Scientist: The target is the ribosomal processing cysteine protease Prp from Clostridia: MTEITVFLKGGKPIGFDAHGHTGYAECGEDIVCAAVSAITQTAAMGVSELVRCPAALEIKYGGLYLMLEKTVKGSKLQQAELILGTMLLGLRSVEQDYSDYLKLTEREV
The starting nanobody, numbered sequentially, is: QVQLQESGGGLVQAGGSLRLSCAASGNPFFLFIMGWYRQAPGKEREFVAAITRGGNTGYADSVKGRFTISRDNAKNTVYLQMNSLKPEDTAVYYCASGLGAYWGQGTQVTVSS

This is the structural model for those sequences.
Amino acid sequence: MTEITVFLKGGKPIGFDAHGHTGYAECGEDIVCAAVSAITQTAAMGVSELVRCPAALEIKYGGLYLMLEKTVKGSKLQQAELILGTMLLGLRSVEQDYSDYLKLTEREV
Amino acid sequence: QVQLQESGGGLVQAGGSLRLSCAASGNPFFLFIMGWYRQAPGKEREFVAAITRGGNTGYADSVKGRFTISRDNAKNTVYLQMNSLKPEDTAVYYCASGLGAYWGQGTQVTVSS
């Protein structure tokens, strides 16, 4: 079971915590793990390398955590929210068909 | 595709140091996060350390303060500096990328008393 929490502020995604996936992307028999890994990594790359948005990005116990810094405003915030919103659309679609393998929680903070 | 080549393993006395290297090539998507796992005989493979392209790191509790992961993005090479080695660190160490989609062949680290 892969567990992901997406953090929302004012209904907009500003971060996530993905965990429960020691040995990330063991894709042989776990298409859900592969899809989640691709979706979350792409979002993290977009926020950090394309927008270059200030964010806490941490790897803990093999999990991936990302949170936009609270000082982020303006076009960088809008761009990061769009990337994370795109991530959330993908994750919802995966969970809809594969809820036995992905637990997605959306939490307003 | 990604190719991973590990080096730097060997035999070392307890309290000693080793530096592992992992040279990577291939699709940059799978090189965003790179890391090290290890497997002792008769045990499951366990997470050791990982690093993102931007330099953010994570460590297993058992190695914090003793091991340091770093990377040279120009060379796509990740390093694991292992200090204050203990017999319990004896294992095959695997470089991994793509959140575990790609693995190296492993390099043996043996820590003697």

Colleague: All structures and binding changes here are predictions, not measurements.

Scientist: What does F29L do in the binder's CDR1?

Colleague: Predicted binding is essentially unchanged, so the starting design remains the reference. F29 rests against target Q41 and M45. The leucine variant has no reliable pose, so its contacts cannot explain the result.

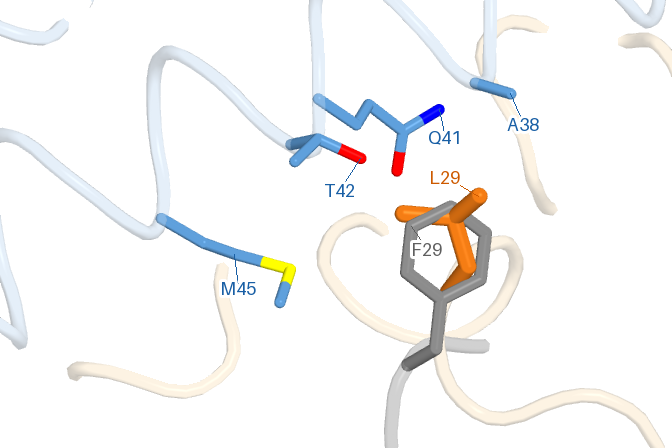
F29L near target Q41 and M45, with the old side chain gray, the new one orange and target residues blue. Only one of the repeated predictions is pictured each time, with dashes for its possible hydrogen bonds; only those that persist from model to model count as bonds in the text.

Scientist: And A101L, in CDR3?

Colleague: Predicted binding is much stronger, and this becomes the reference. Alanine only grazes target Y24 and A25, whereas leucine lies against A34 and S37 on a target helix, probably filling space that a methyl group cannot. The binder also shifts: its F29 and L99 leave target Q41, its I33 and G98 backbone engage that residue, and its L99 reaches target G62. That rearrangement may contribute too.

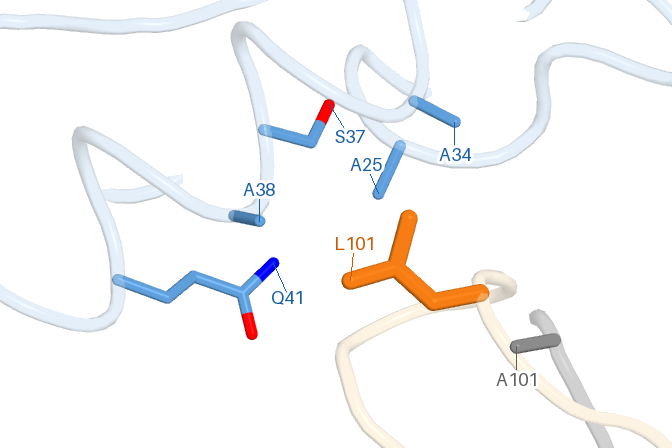
A101L with target A25, A34 and S37.

Scientist: What about F32Y, in CDR1?

Colleague: It makes predicted binding much weaker. Both rings contact target A44, M45 and E49, and tyrosine adds hydrogen bonds to S48 and the A44 backbone. Those bonds may not repay the cost of stripping water from the hydroxyl.

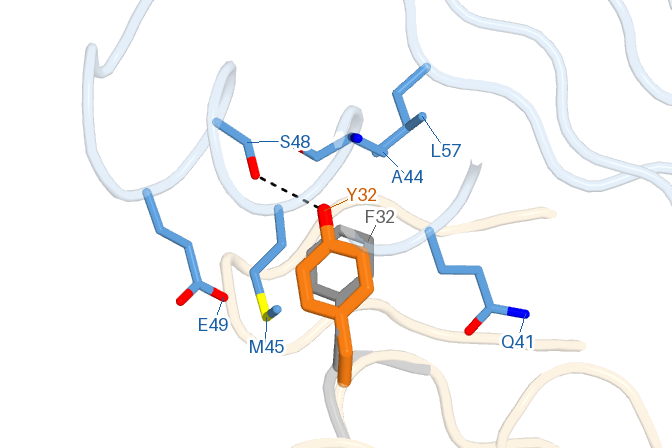
F32Y with target A44, M45, S48 and E49.

Scientist: How does T52I fare in CDR2?

Colleague: Predicted binding strengthens, so the reference now carries T52I alongside A101L. Threonine only brushes L57 and I59 on a target strand, while isoleucine nestles against both. It keeps threonine's branched shape but replaces the hydroxyl with hydrocarbon, which plausibly suits these hydrophobic neighbours.

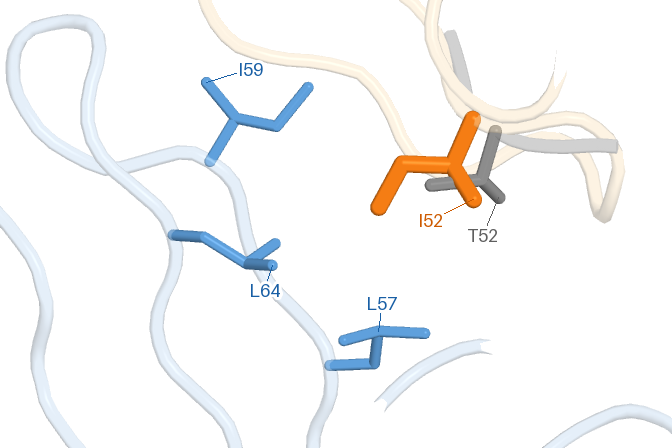
T52I with target L57 and I59.

Scientist: And R53Y, next door?

Colleague: The prediction is much weaker binding. Arginine forms a salt bridge with target E49, and a neutral tyrosine cannot supply that charge. No dependable pose emerges, so blaming the missing bridge is an inference.

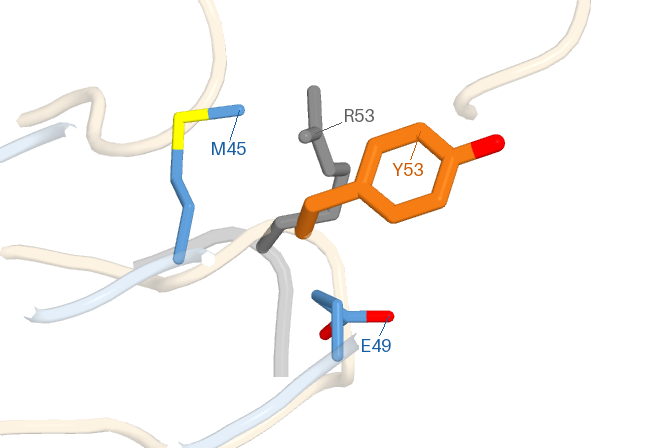
R53Y with target M45 and E49.

Scientist: What happens with G98Y, in CDR3?

Colleague: Predicted binding weakens. The glycine's backbone hydrogen bond to target Q41 gives way to tyrosine leaning on that residue. The pose moves, separating binder L99 from target G63 and binder L101 from target S37. Having no side chain may be what lets this loop sit close.

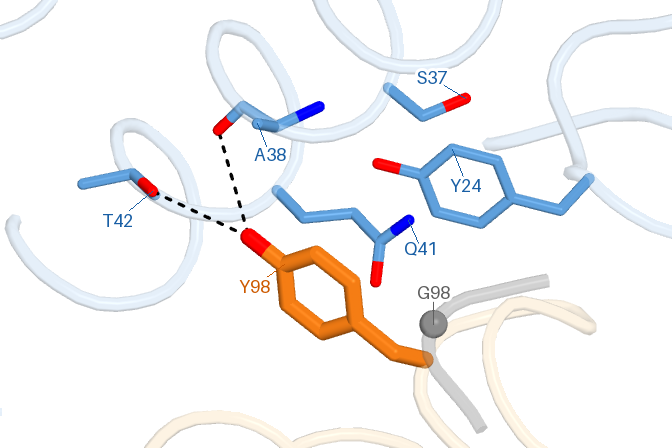
G98Y with target S37 and Q41.

Scientist: What about R53G?

Colleague: Binding is predicted to be far weaker, and the pose is uncertain. Glycine also cannot form the salt bridge to target E49. Since a large ring and no side chain fare similarly, lost charge is a likelier cause than crowding.

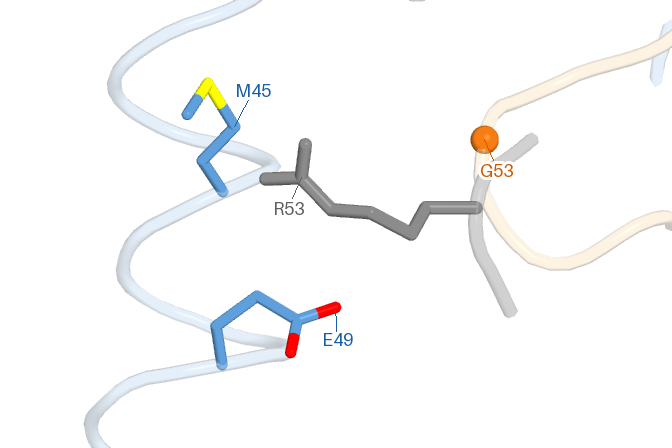
R53G with target M45 and E49.

Scientist: How does I52L compare?

Colleague: It gives weaker predicted binding. Leucine retains isoleucine's contacts with target L57 and I59 and adds L64, so the contacts don't explain the decline. Perhaps branching next to the backbone fits this site better.

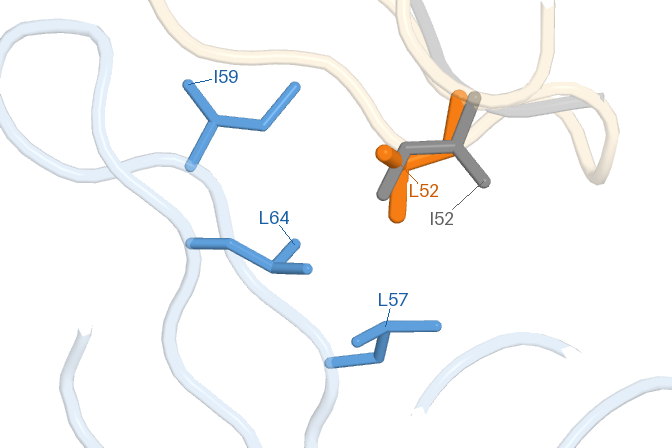
I52L with target L57, I59 and L64.

Scientist: And L99H, in CDR3?

Colleague: Predicted binding is weaker. Leucine lies against target G63, whereas histidine touches Y24 and G62 and hydrogen-bonds to the G63 backbone. A flat, polar ring may cover this glycine-rich stretch less well than an aliphatic side chain.

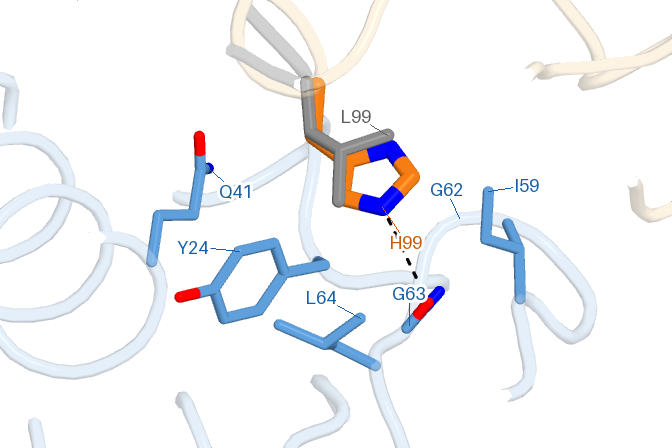
L99H with target Y24, G62 and G63.

Scientist: What does R53H do?

Colleague: Predicted binding becomes much weaker. Histidine hydrogen-bonds to target E49, but it is shorter than arginine and mostly uncharged, and the salt bridge is gone. As the binder shifts, its F29 trades target T42 for A38, and its G98 loses the bond to target Q41. Together, the substitutions here suggest that E49 needs a long, positive partner.

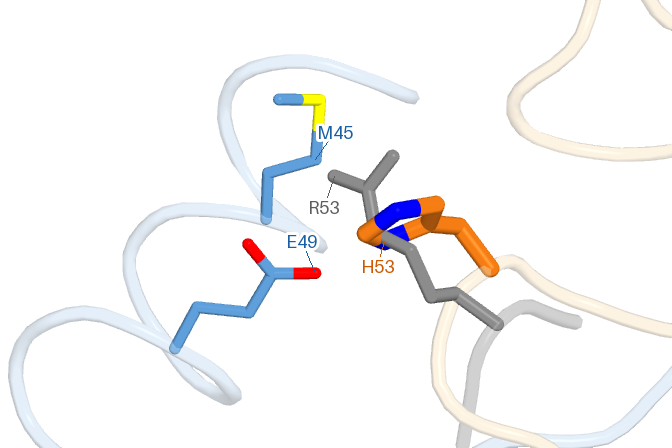
R53H with target M45 and E49.

Scientist: What about N56Y in CDR2 together with G98R?

Colleague: The pair is predicted to bind much more weakly. In the reference, binder N56 hydrogen-bonds to the backbone of target L57, and binder G98 uses its own backbone to bond to target Q41. Larger side chains could disturb either link, but the variant's pose is unreliable and neither mutation can be singled out.

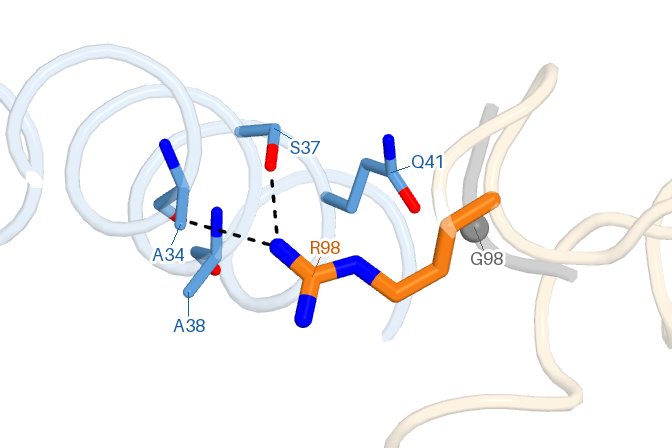
G98R with target A34, S37, A38 and Q41.

Scientist: And T57W, in the binder's CDR2?

Colleague: Weaker binding is predicted. Threonine hardly reaches target I59, while tryptophan spreads across target A44, M45, L57 and I59 and hydrogen-bonds to S48. The binder repositions, bringing its I33 onto target M45 and its framework Y37 and R45 onto target Y61. However, binder F29 loses target T42 and M45, and binder F32 loses target A44. The new ring seems to gain its place at CDR1's expense.

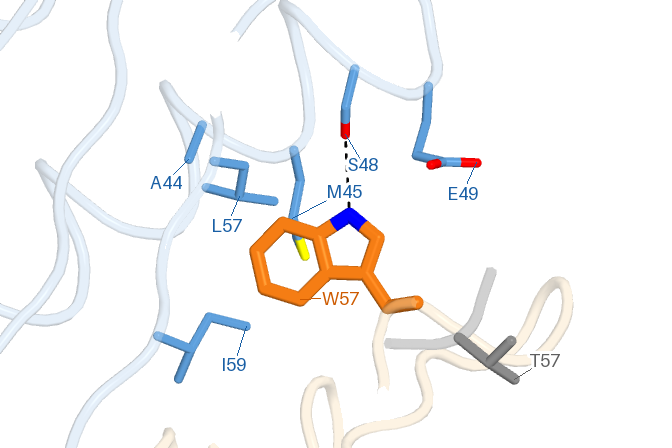
T57W with target A44, M45, S48, L57 and I59, the old binder laid onto the new pose.

Scientist: How does L99Y turn out?

Colleague: Predicted binding is far weaker. Tyrosine keeps leucine's contact with target G63 and adds S37, Q41 and L64, but the pose changes. Binder F29 gains target A38 and binder W103 gains target Y24, while binder I33 leaves target Q41 and binder L101 leaves target S37. As with histidine, a rigid ring may fit poorly, here apparently displacing its neighbours.

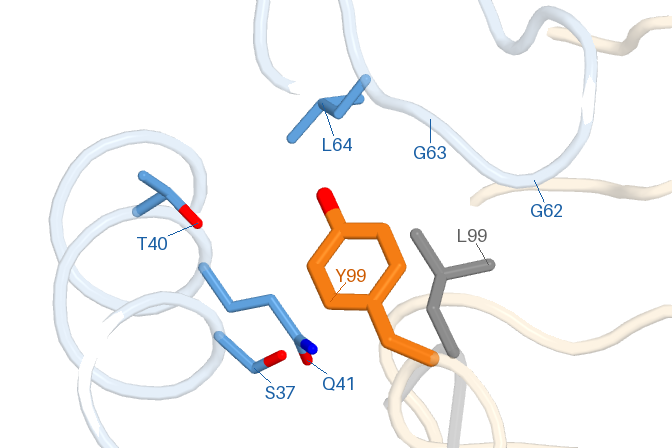
L99Y with target S37, Q41, G63 and L64.

Scientist: What about I52Y?

Colleague: It weakens predicted binding sharply. Isoleucine sits against target L57 and I59, while the tyrosine variant cannot be placed with confidence. Given the threonine and leucine results, this site probably needs a particular compact, nonpolar shape.

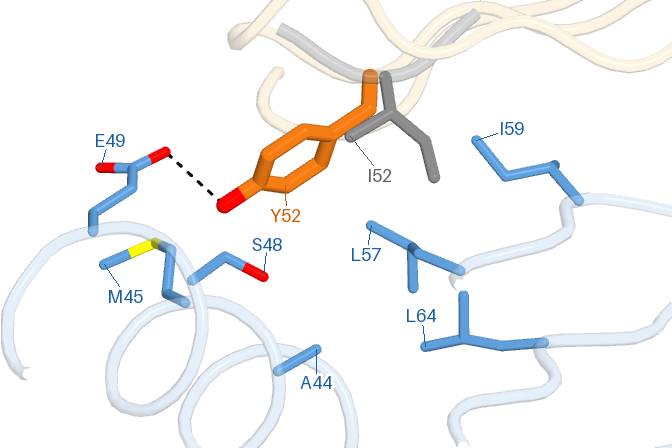
I52Y with target L57, I59 and L64.

Scientist: And P28N in CDR1, combined with T57D?

Colleague: Predicted binding is stronger, and both mutations join the reference. Binder position 28 has no consistent target contact with either residue, and binder D57 only skims target I59, as threonine does. Binder I52 gains a contact with target E58. An indirect adjustment of the loops is possible, but the contacts offer little explanation, and neither mutation can take the credit alone.

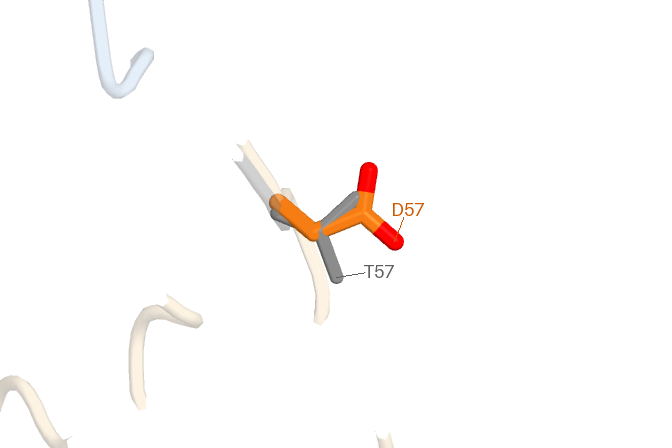
T57D, with no target residue close enough to be drawn.

Scientist: What does F32Y do on this reference?

Colleague: Predicted binding is weaker. Tyrosine keeps phenylalanine's contacts with target A44 and M45 and hydrogen-bonds to S48, but loses E49. In both backgrounds, then, the hydroxyl finds a partner yet appears to cost more than it returns.

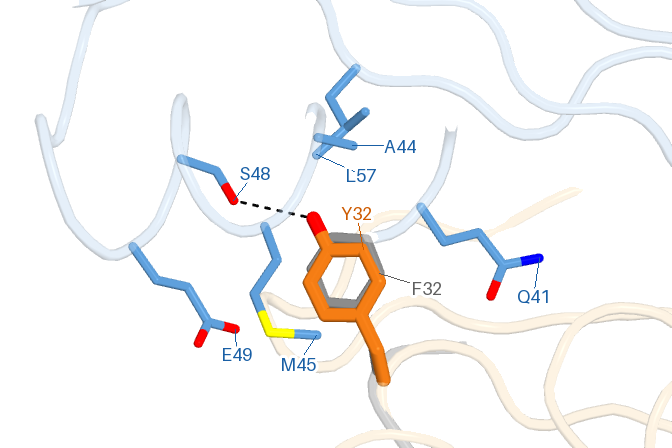
F32Y with target A44, M45, S48 and E49.

Scientist: Which design is best overall?

Colleague: The one carrying P28N, T52I, T57D and A101L. Its predicted binding is much stronger than the starting design's, with moderate confidence in the modelled interface. Its sequence is: QVQLQESGGGLVQAGGSLRLSCAASGNNFFLFIMGWYRQAPGKEREFVAAIIRGGNDGYADSVKGRFTISRDNAKNTVYLQMNSLKPEDTAVYYCASGLGLYWGQGTQVTVSS

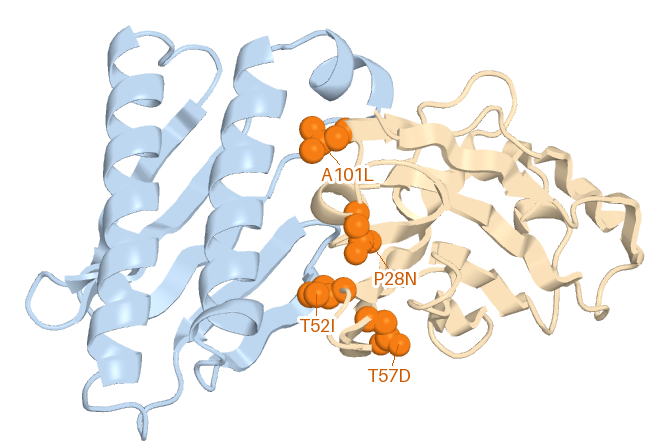
The final complex, with the target pale blue, the binder pale orange and side chains that differ from the start as orange spheres.

Scientist: So what does this target want from a binder?

Colleague: The predictions favor well-fitted hydrophobic side chains supported by a few polar links. Along the target's helical surface, that means leucine at binder position 101 against A34 and S37, phenylalanine at 32 against A44, M45 and E49, and arginine at 53 pairing with E49. Binder F29 covers target T42 and M45, although leucine there fares about as well.

On the target's strands, they favor isoleucine at binder position 52 against L57, E58 and I59, and leucine at 99 against G63. Binder I33, F47 and A50 also surround target I59, though their alternatives are untested. Glycine at binder position 98 keeps a backbone bond to target Q41, and binder N56 bonds to the target L57 backbone. Binder N28 and D57 are supported only as a pair.

The predictions argue against removing the charge at binder position 53, adding a hydroxyl at 32, or placing the tested rings at 52, 57, 98 and 99. Extra contacts and hydrogen bonds often accompany weaker predicted binding here, so judge each new side chain by what it displaces as well as what it touches.